# Fitting a nanobody to a DUF1902 domain-containing protein

An aspartate on a short helix marks this site, offering a negative charge among the hydrophobic side chains of the helix and the loop before it. The target is a DUF1902 domain-containing protein from Gammaproteobacteria, and the binder is a nanobody.

Target sequence: MKKTFNLDHPKIKVPRVVDSVKHEIRKFLKKERKKPLPSDTKYWGFDCRCGQSEEAAAVVELPLLMETIDDLVANNVMTIYVEITAKAVKVEDSPR

Starting nanobody: QVQLVESGGGSAQPGGSLRLSCAVSGSTSGIGIVGWFRQAPGKQRELVARISISVGIINYADSVKGRFTISRDNGWNTVYLQSNSLKPEDSAVYYCNVLQIDKELDFSYSYWGQGTQVTVSS

This is the structural model for those sequences.
């Protein structure tokens, strides 16, 4: 997923638009996790970037993405870029 | 396990200041968000301030903007809340909170301290 969300909607309040953004992200993750694992793969991992634009986006760990969106909204950011790239995490490359 | 110990609470007069500290210890790798919440009697726990470490943004509750400042030391073993221009409505138990990432499970754990009481005279 590489998508810019506009939170400034003429008919829908910002908290409700934010809920729909989070729902779309959850749907994307669910779809990606259902894909068959390649034979050398332990699990599907995800690299995330998030920010007010593609240029300003920073690396964010997936488990913190939703709180990061909330914090951007609290800082009056009305356009949120979300980048989520699925990666095959291999047996030898398990993090730690 | 992450352990959190708050300190620096106590009594203040209106317009006074307190500096709250949260000592963070244990298995501290993967901490991505640190912050402060508070709970007054009969109310739900509410966010006061938090730092998203990787993105470098800070979220303040509207009720404390311009009066409270969250920070952490360079070793990030201590999280601070500088609480200025205190009001009676700031009286609450203040809790330190940490979100720690488990990259293997693609999951985060939330840890809470025991709380420190802040009481501002009416």
């Amino acid at each position: 997923m590489k998508k810019t969300f506009n939170l400034d909607h003429p008919k829908i309040k910002v908290p409700r638009v934010v809920d729909s953004v989070k729902h779309e992200i959850r749907k994307f993750l669910k779809k990606e996790r259902k894909k068959p694992l390649p034979s050398d793969t332990k699990y599907w991992g995800f690299d995330c970037r998030c920010g007010q634009s593609e240029e300003a986006a920073a690396v964010v760990e997936l488990p913190l993405l939703m709180e990061t969106i909330d914090d951007l909204v609290a800082n009056n950011v009305m356009t949120i870029y979300v980048e989520i790239t699925a990666k095959a995490v291999k047996v030898e490359d398990s993090p730690r | 396990q992450v352990q959190l110990v708050e300190s620096g609470g106590g009594s203040a007069q209106p317009g006074g200041s307190l500096r709250l500290s949260c000592a963070v210890s244990g298995s501290t790798s993967g901490i991505g968000i640190v912050g402060w919440f508070r709970q007054a009697p009969g109310k739900q726990r509410e966010l006061v301030a938090r730092i998203s470490i990787s993105v470098g943004i800070i979220n303040y509750a509207d009720s404390v903007k311009g009066r409270f400042t969250i920070s952490r030391d360079n070793g990030w073993n201590t999280v601070y809340l500088q609480s200025n221009s205190l009001k009676p409505e700031d009286s609450a138990v203040y809790y330190c909170n940490v979100l720690q990432i488990d990259k293997e499970l693609d999951f985060s754990y939330s840890y809470w301290g025991q709380g420190t009481q802040v009481t501002v005279s009416s």

Numbering runs sequentially along each chain, without an antibody scheme. The aspartate is target Asp71. The nanobody's CDR2 loop lies along its helix, while CDR3 reaches the target loop around Glu61 and Leu64.

All structures and outcomes here come from computer prediction, with no laboratory measurement. Every substitution is in the binder, and each mutant is compared with the parent sequence, the best design so far.

## p.Ile33Arg + p.Asp102His

Binder Ile33, in CDR1, rests against target Leu64 and Glu67, while Asp102, in CDR3, has no lasting contact. What happens when they become arginine and histidine?

Result: The mutant is inferior by the score, and its placement on the target is uncertain. Arginine may fit poorly beside Leu64, though the histidine could also be responsible.

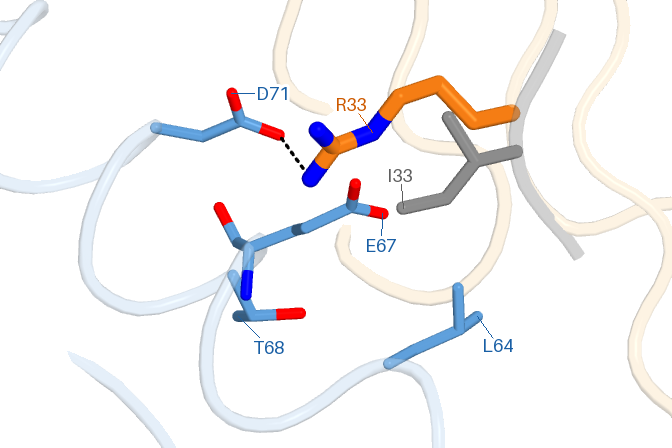
Binder p.Ile33Arg near target Leu64, Glu67, Thr68 and Asp71, with the old side chain gray, the new one orange and target residues blue. Throughout, dashed lines are the polar contacts of just the one model drawn; some don't hold up in repeat predictions, and the text doesn't count them.

## p.Arg50Ala + p.Ser108Arg

Binder Arg50, in CDR2, forms a salt bridge with target Asp71 and leans on Glu67. Ser108, in CDR3, only grazes Pro63 and Leu64. How does moving the positive charge from one loop to the other fare?

Result: It scores below the parent sequence, with no reliable binding mode. Alanine cannot pair with Asp71, a plausible cost, but the new arginine is not tested separately.

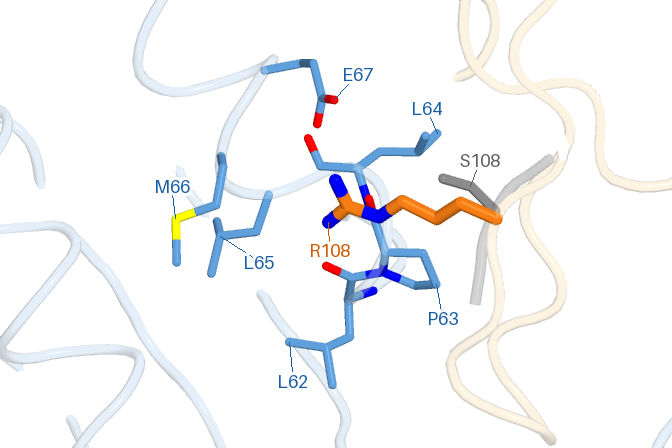
Binder p.Ser108Arg, laid onto the earlier design's pose, beside target Pro63, Leu64 and Glu67.

## p.Ser54Phe + p.Lys103Ile

Binder Ser54, in CDR2, hydrogen-bonds to the backbone of target Val59. Lys103, in CDR3, pairs with Glu61 and touches Pro95. What do two hydrophobic replacements do?

Result: They are expected to hurt, and the model finds no convincing arrangement. Neither side chain can make its predecessor's polar interaction, so either could contribute.

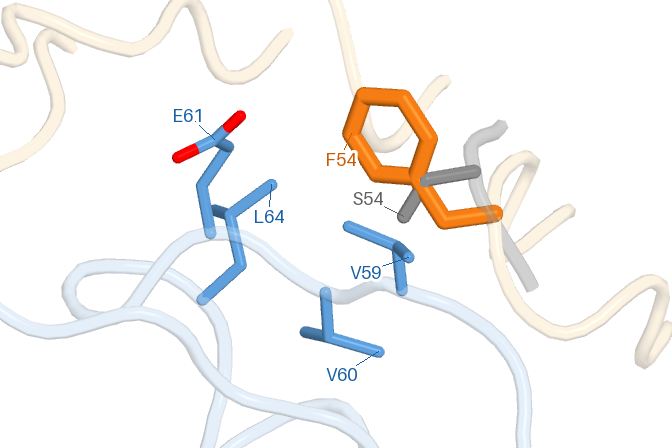
Binder p.Ser54Phe near target Val59, Val60, Glu61 and Leu64.

## p.Gly32Glu + p.Ser52Gly

Binder Gly32, in CDR1, brushes target Leu64, and Ser52, in CDR2, brushes Thr68 and Asp71. What follows from enlarging one and trimming the other?

Result: Affinity is expected to fall, and the docking becomes uncertain. Glutamate adds negative charge near an acidic surface, and glycine may loosen CDR2, but such faint original contacts explain little.

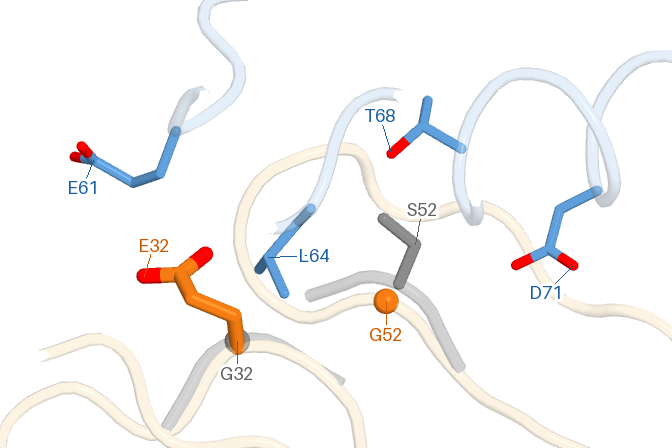
Binder p.Gly32Glu + p.Ser52Gly, laid onto the earlier design's pose, near target Glu61, Leu64, Thr68 and Asp71.

## p.Ile57Leu + p.Asp106Gly

Binder Ile57, in CDR2, sits against target Asp71 and Leu72. Asp106, in CDR3, forms a salt bridge with the target's Arg33. How do leucine and glycine compare?

Result: The pair is inferior by the score and yields no dependable complex. Leucine branches differently and glycine cannot form the salt bridge; either might matter.

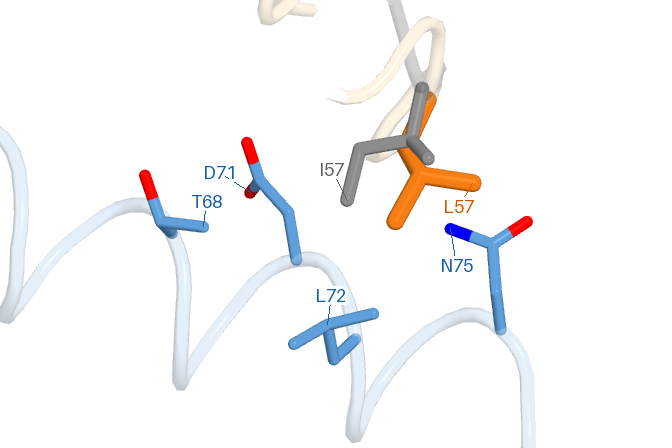
Binder p.Ile57Leu near target Thr68, Asp71, Leu72 and Asn75.

## p.Lys103Ser

Binder Lys103 reaches target Glu61 and Pro95. What if it alone becomes a short, neutral serine?

Result: This substitution is expected to reduce affinity, and the nanobody's position is unresolved. The likely cause is lost charge and reach toward Glu61, which would also fit the earlier isoleucine mutant.

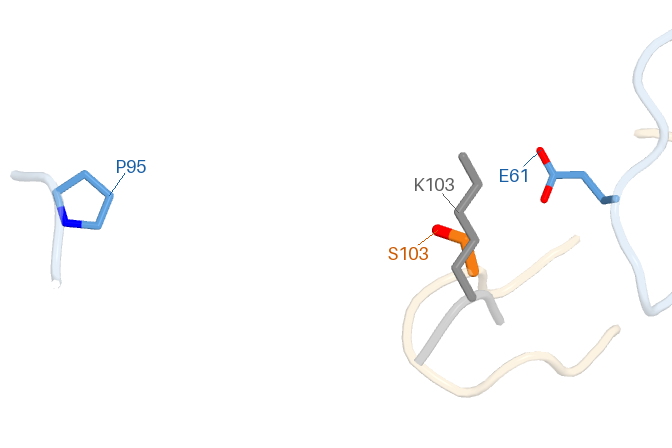
Binder p.Lys103Ser with target Glu61 and Pro95.

## p.Ser52Asn + p.Val55Ile

Binder Ser52 makes only glancing contact with target Thr68 and Asp71, and Val55, also in CDR2, lies against Val60 and Thr68. What does a little more bulk at each do?

Result: The mutant scores far above the parent sequence and replaces it. Asn52 hydrogen-bonds to Thr68 and Asp71, while Ile55 nestles against Thr68 and Leu72. Binder Ile57 now touches target Asn75, and binder Asn59 trades its bond to the Asp71 side chain for bonds to the backbone of Asp71 and Asn75. The longer side chains probably seat CDR2 more snugly on the helix, though their shares cannot be separated.

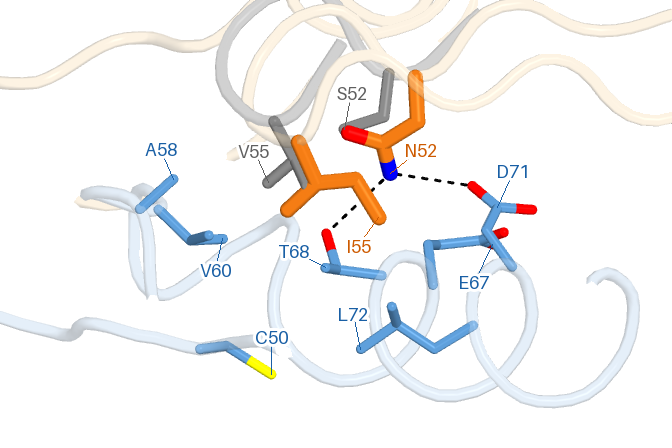
Binder p.Ser52Asn + p.Val55Ile near target Val60, Thr68, Asp71 and Leu72.

## p.Ser54Asn + p.Ile58Thr

Binder Ser54 now rests on target Val60, and Ile58, in CDR2, bonds to Asn75 through its backbone. How do asparagine and threonine serve here?

Result: They are expected to hurt greatly. Both keep those contacts, but binder Asn59 loses its bonds to the target backbone and returns to the Asp71 side chain. This suggests a subtle shift of CDR2, which either substitution could cause.

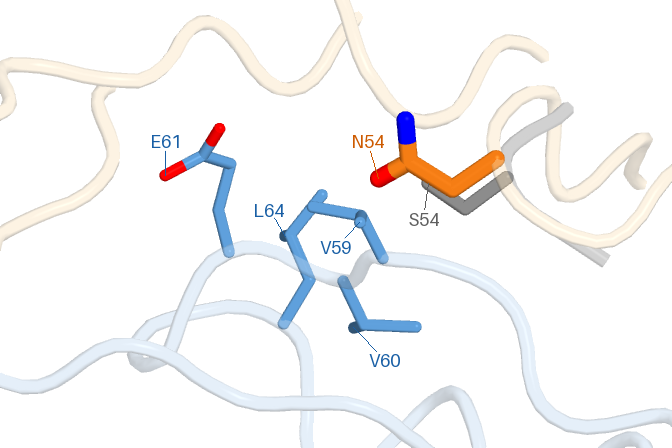
Binder p.Ser54Asn near target Val59, Val60, Glu61 and Leu64.

## p.Ile57Arg + p.Asp106Gly

Binder Ile57 covers target Leu72 and Asn75, while Asp106 pairs with target Arg33 and touches Pro63. What happens with arginine at the first position and glycine at the second?

Result: The mutant is far inferior by the score. Arg57 keeps both neighbors and adds a hydrogen bond to target Gln52. However, Gly106 loses the salt bridge and hardly meets Pro63, and binder Asn59 loses its bond to the Asn75 backbone. Both mutants with Gly106 fall short, but both also replace Ile57, so the cause stays open.

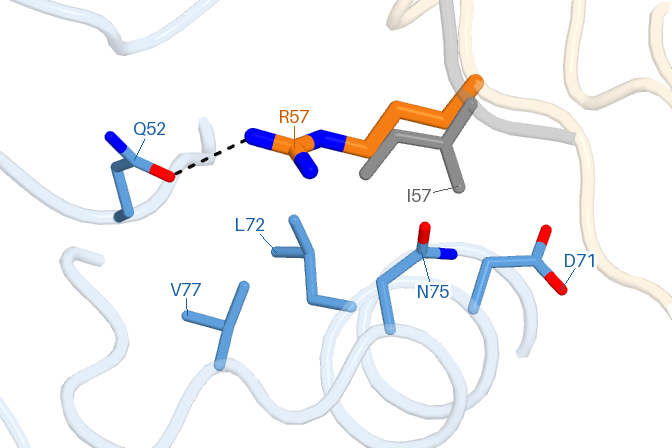
Binder p.Ile57Arg near target Gln52, Asp71, Leu72 and Asn75.

## p.Arg50Tyr + p.Ile57Ser

Binder Arg50 pairs with target Asp71, and Ile57 lies over Leu72 and Asn75. How do two neutral, hydroxyl-bearing side chains perform in their place?

Result: A large reduction in affinity is expected, and no trustworthy pose emerges. Removing a salt bridge and hydrophobic cover together probably weakens the hold on the helix.

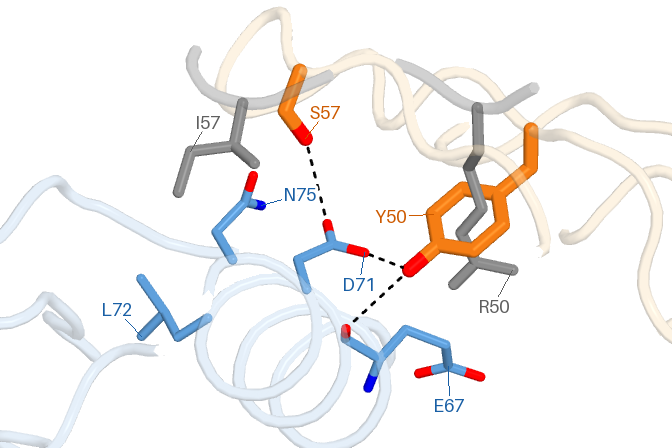
Binder p.Arg50Tyr + p.Ile57Ser near target Glu67, Asp71, Leu72 and Asn75.

## p.Ile101Leu + p.Phe107Ile

In CDR3, binder Ile101 presses against target Glu61 and Leu64, while Phe107 skims Pro63. What comes of reshaping both while keeping them hydrophobic?

Result: This mutant scores below the parent sequence. Leu101 touches Glu61 and Pro63 but leaves Leu64, and Ile107 remains marginal. Branching close to the backbone may suit position 101 better.

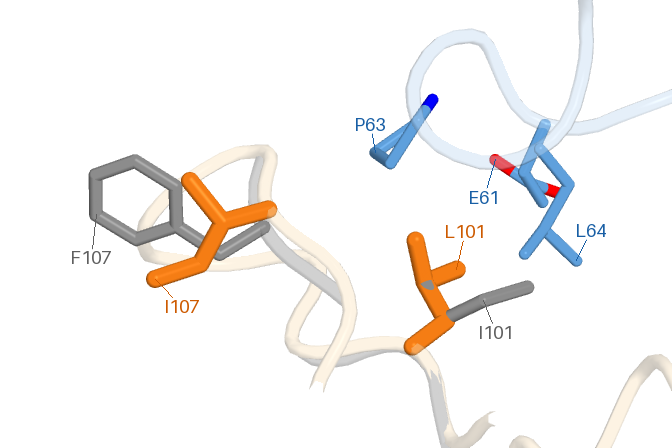
Binder p.Ile101Leu + p.Phe107Ile near target Glu61, Pro63 and Leu64.

## p.Asn52His + p.Ile58Leu

Binder Asn52 hydrogen-bonds to target Thr68 and Asp71, and the Ile58 backbone bonds to Asn75. What do histidine and leucine bring?

Result: The pair is expected to hurt badly, and the binding mode is unclear. A histidine ring may not fit where the amide does. Leucine retains the backbone groups but could alter the loop's shape.

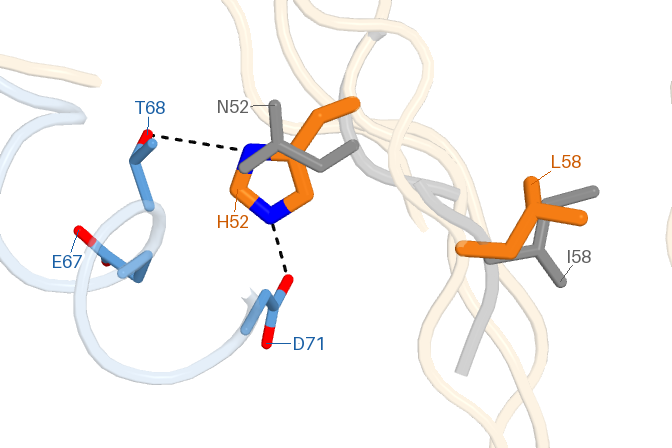
Binder p.Asn52His + p.Ile58Leu with target Glu67, Thr68 and Asp71.

## p.Lys103Arg + p.Phe107Arg

Binder Lys103 lies against target Glu61 in a salt bridge, and Phe107 scarcely reaches Pro63. What if both become arginine?

Result: The mutant is superior by the score and becomes the parent sequence. Arg103 keeps the salt bridge, Arg107 stays peripheral, and binder Arg50 settles against target Asp71. Extra positive charge may suit this acidic site, although neither substitution is isolated.

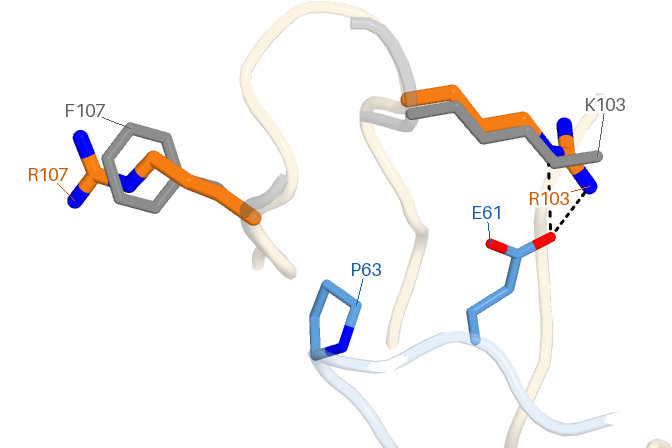
Binder p.Lys103Arg + p.Phe107Arg near target Glu61 and Pro63.

## p.Asn59Arg

Binder Asn59, in CDR2, touches target Ala74 and hydrogen-bonds to the Asp71 backbone and to both backbone and side chain of Asn75. How does arginine compare, so near the aspartate?

Result: It scores below the parent sequence. Arg59 forms a salt bridge with Asp71 and keeps Ala74, but the hydrogen bonds disappear. Binder Arg50 packs less against Asp71, and Ile57 shifts from Asn75 to Asp71. The added charge pair apparently cannot repay the lost network.

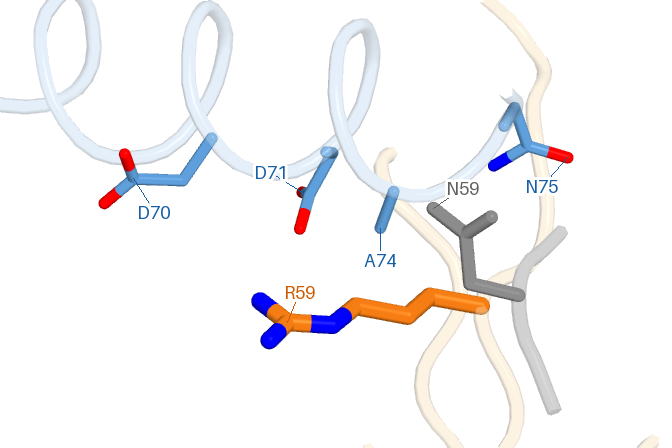
Binder p.Asn59Arg near target Asp70, Asp71, Ala74 and Asn75.

## p.Ser54Ala + p.Ile101Val

Binder Ser54 now only brushes target Ala58, Val59 and Val60, while Ile101 rests on Glu61, Pro63 and Leu64. What does shrinking both do?

Result: The pair is expected to enhance affinity and is carried forward. Both positions keep their neighbors, binder Arg103 lies closer against Glu61, and binder Asp106 regains its salt bridge with target Arg33. Valine keeps isoleucine's early branch and may let CDR3 settle, but the contacts do not show which substitution helps.

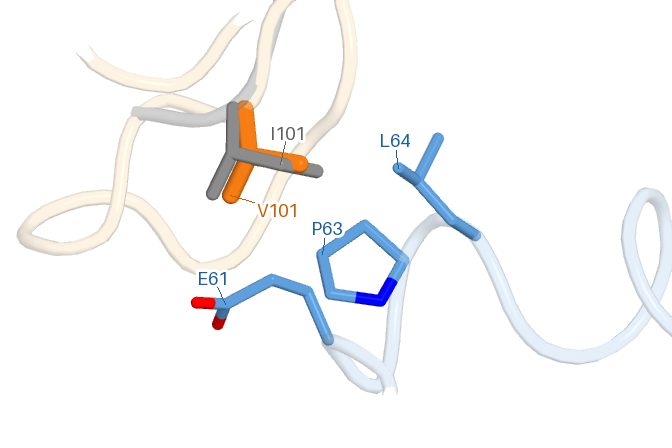
Binder p.Ile101Val near target Glu61, Pro63 and Leu64.

## p.Ala54Tyr

Binder Ala54 makes little contact with target Ala58, Val59 and Val60. What happens when a large aromatic side chain takes its place?

Result: Tyrosine is expected to help, and it is kept. It lies against Val60, Glu61 and Leu64 and hydrogen-bonds to Glu61. Binder Ser108 gains contact with Leu64, while Leu99 leaves Glu67 and Arg103 keeps its salt bridge with less packing. The ring probably fills unused space. The earlier phenylalanine had no hydroxyl and came with the loss of Lys103, so it does not argue against a ring here.

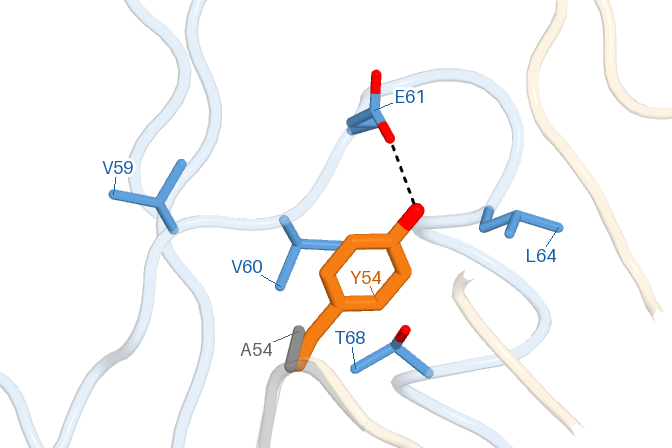
Binder p.Ala54Tyr near target Val59, Val60, Glu61, Leu64 and Thr68.

## The final design

The best design carries p.Ser52Asn + p.Ala54Tyr + p.Val55Ile + p.Ile101Val + p.Lys103Arg + p.Phe107Arg, with the tyrosine replacing what began as Ser54. It scores far above the starting nanobody, and its interface is predicted with confidence.

Final nanobody: QVQLVESGGGSAQPGGSLRLSCAVSGSTSGIGIVGWFRQAPGKQRELVARINIYIGIINYADSVKGRFTISRDNGWNTVYLQSNSLKPEDSAVYYCNVLQVDRELDRSYSYWGQGTQVTVSS

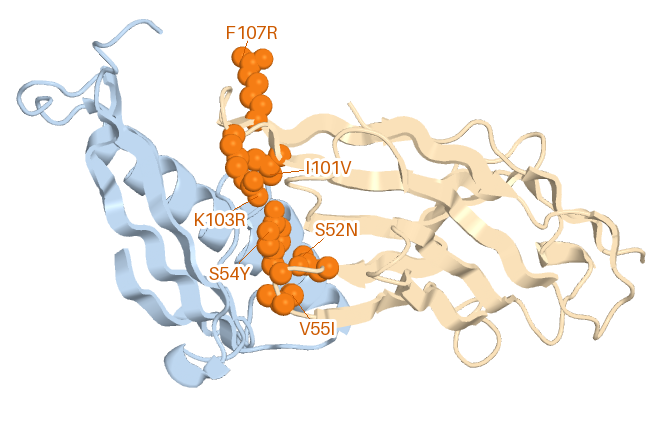
The whole final complex, with the target pale blue, the binder pale orange and side chains that differ from the start as orange spheres.

## What this target wants

On the helix, the predictions favor binder Arg50 paired with target Asp71, and compact amides at binder positions 52 and 59 bonding to Thr68, Asp71 and Asn75. Isoleucines at binder positions 55 and 57 cover target Leu72, while the Ile58 backbone holds Asn75.

On the target loop, they favor binder Tyr54 across Val60, Glu61 and Leu64, a small branched side chain at 101, and a long positive one at 103 facing Glu61. Binder Ile33, Leu99 and Ser108 complete the contact around target Pro63, Leu64 and Glu67.

The clearest things to avoid are serine at binder position 103 and arginine at 59, each tested alone. Replacing binder Arg50, Ile57, Ile58 or Asp106 also looks unfavorable, though that evidence comes only from paired substitutions.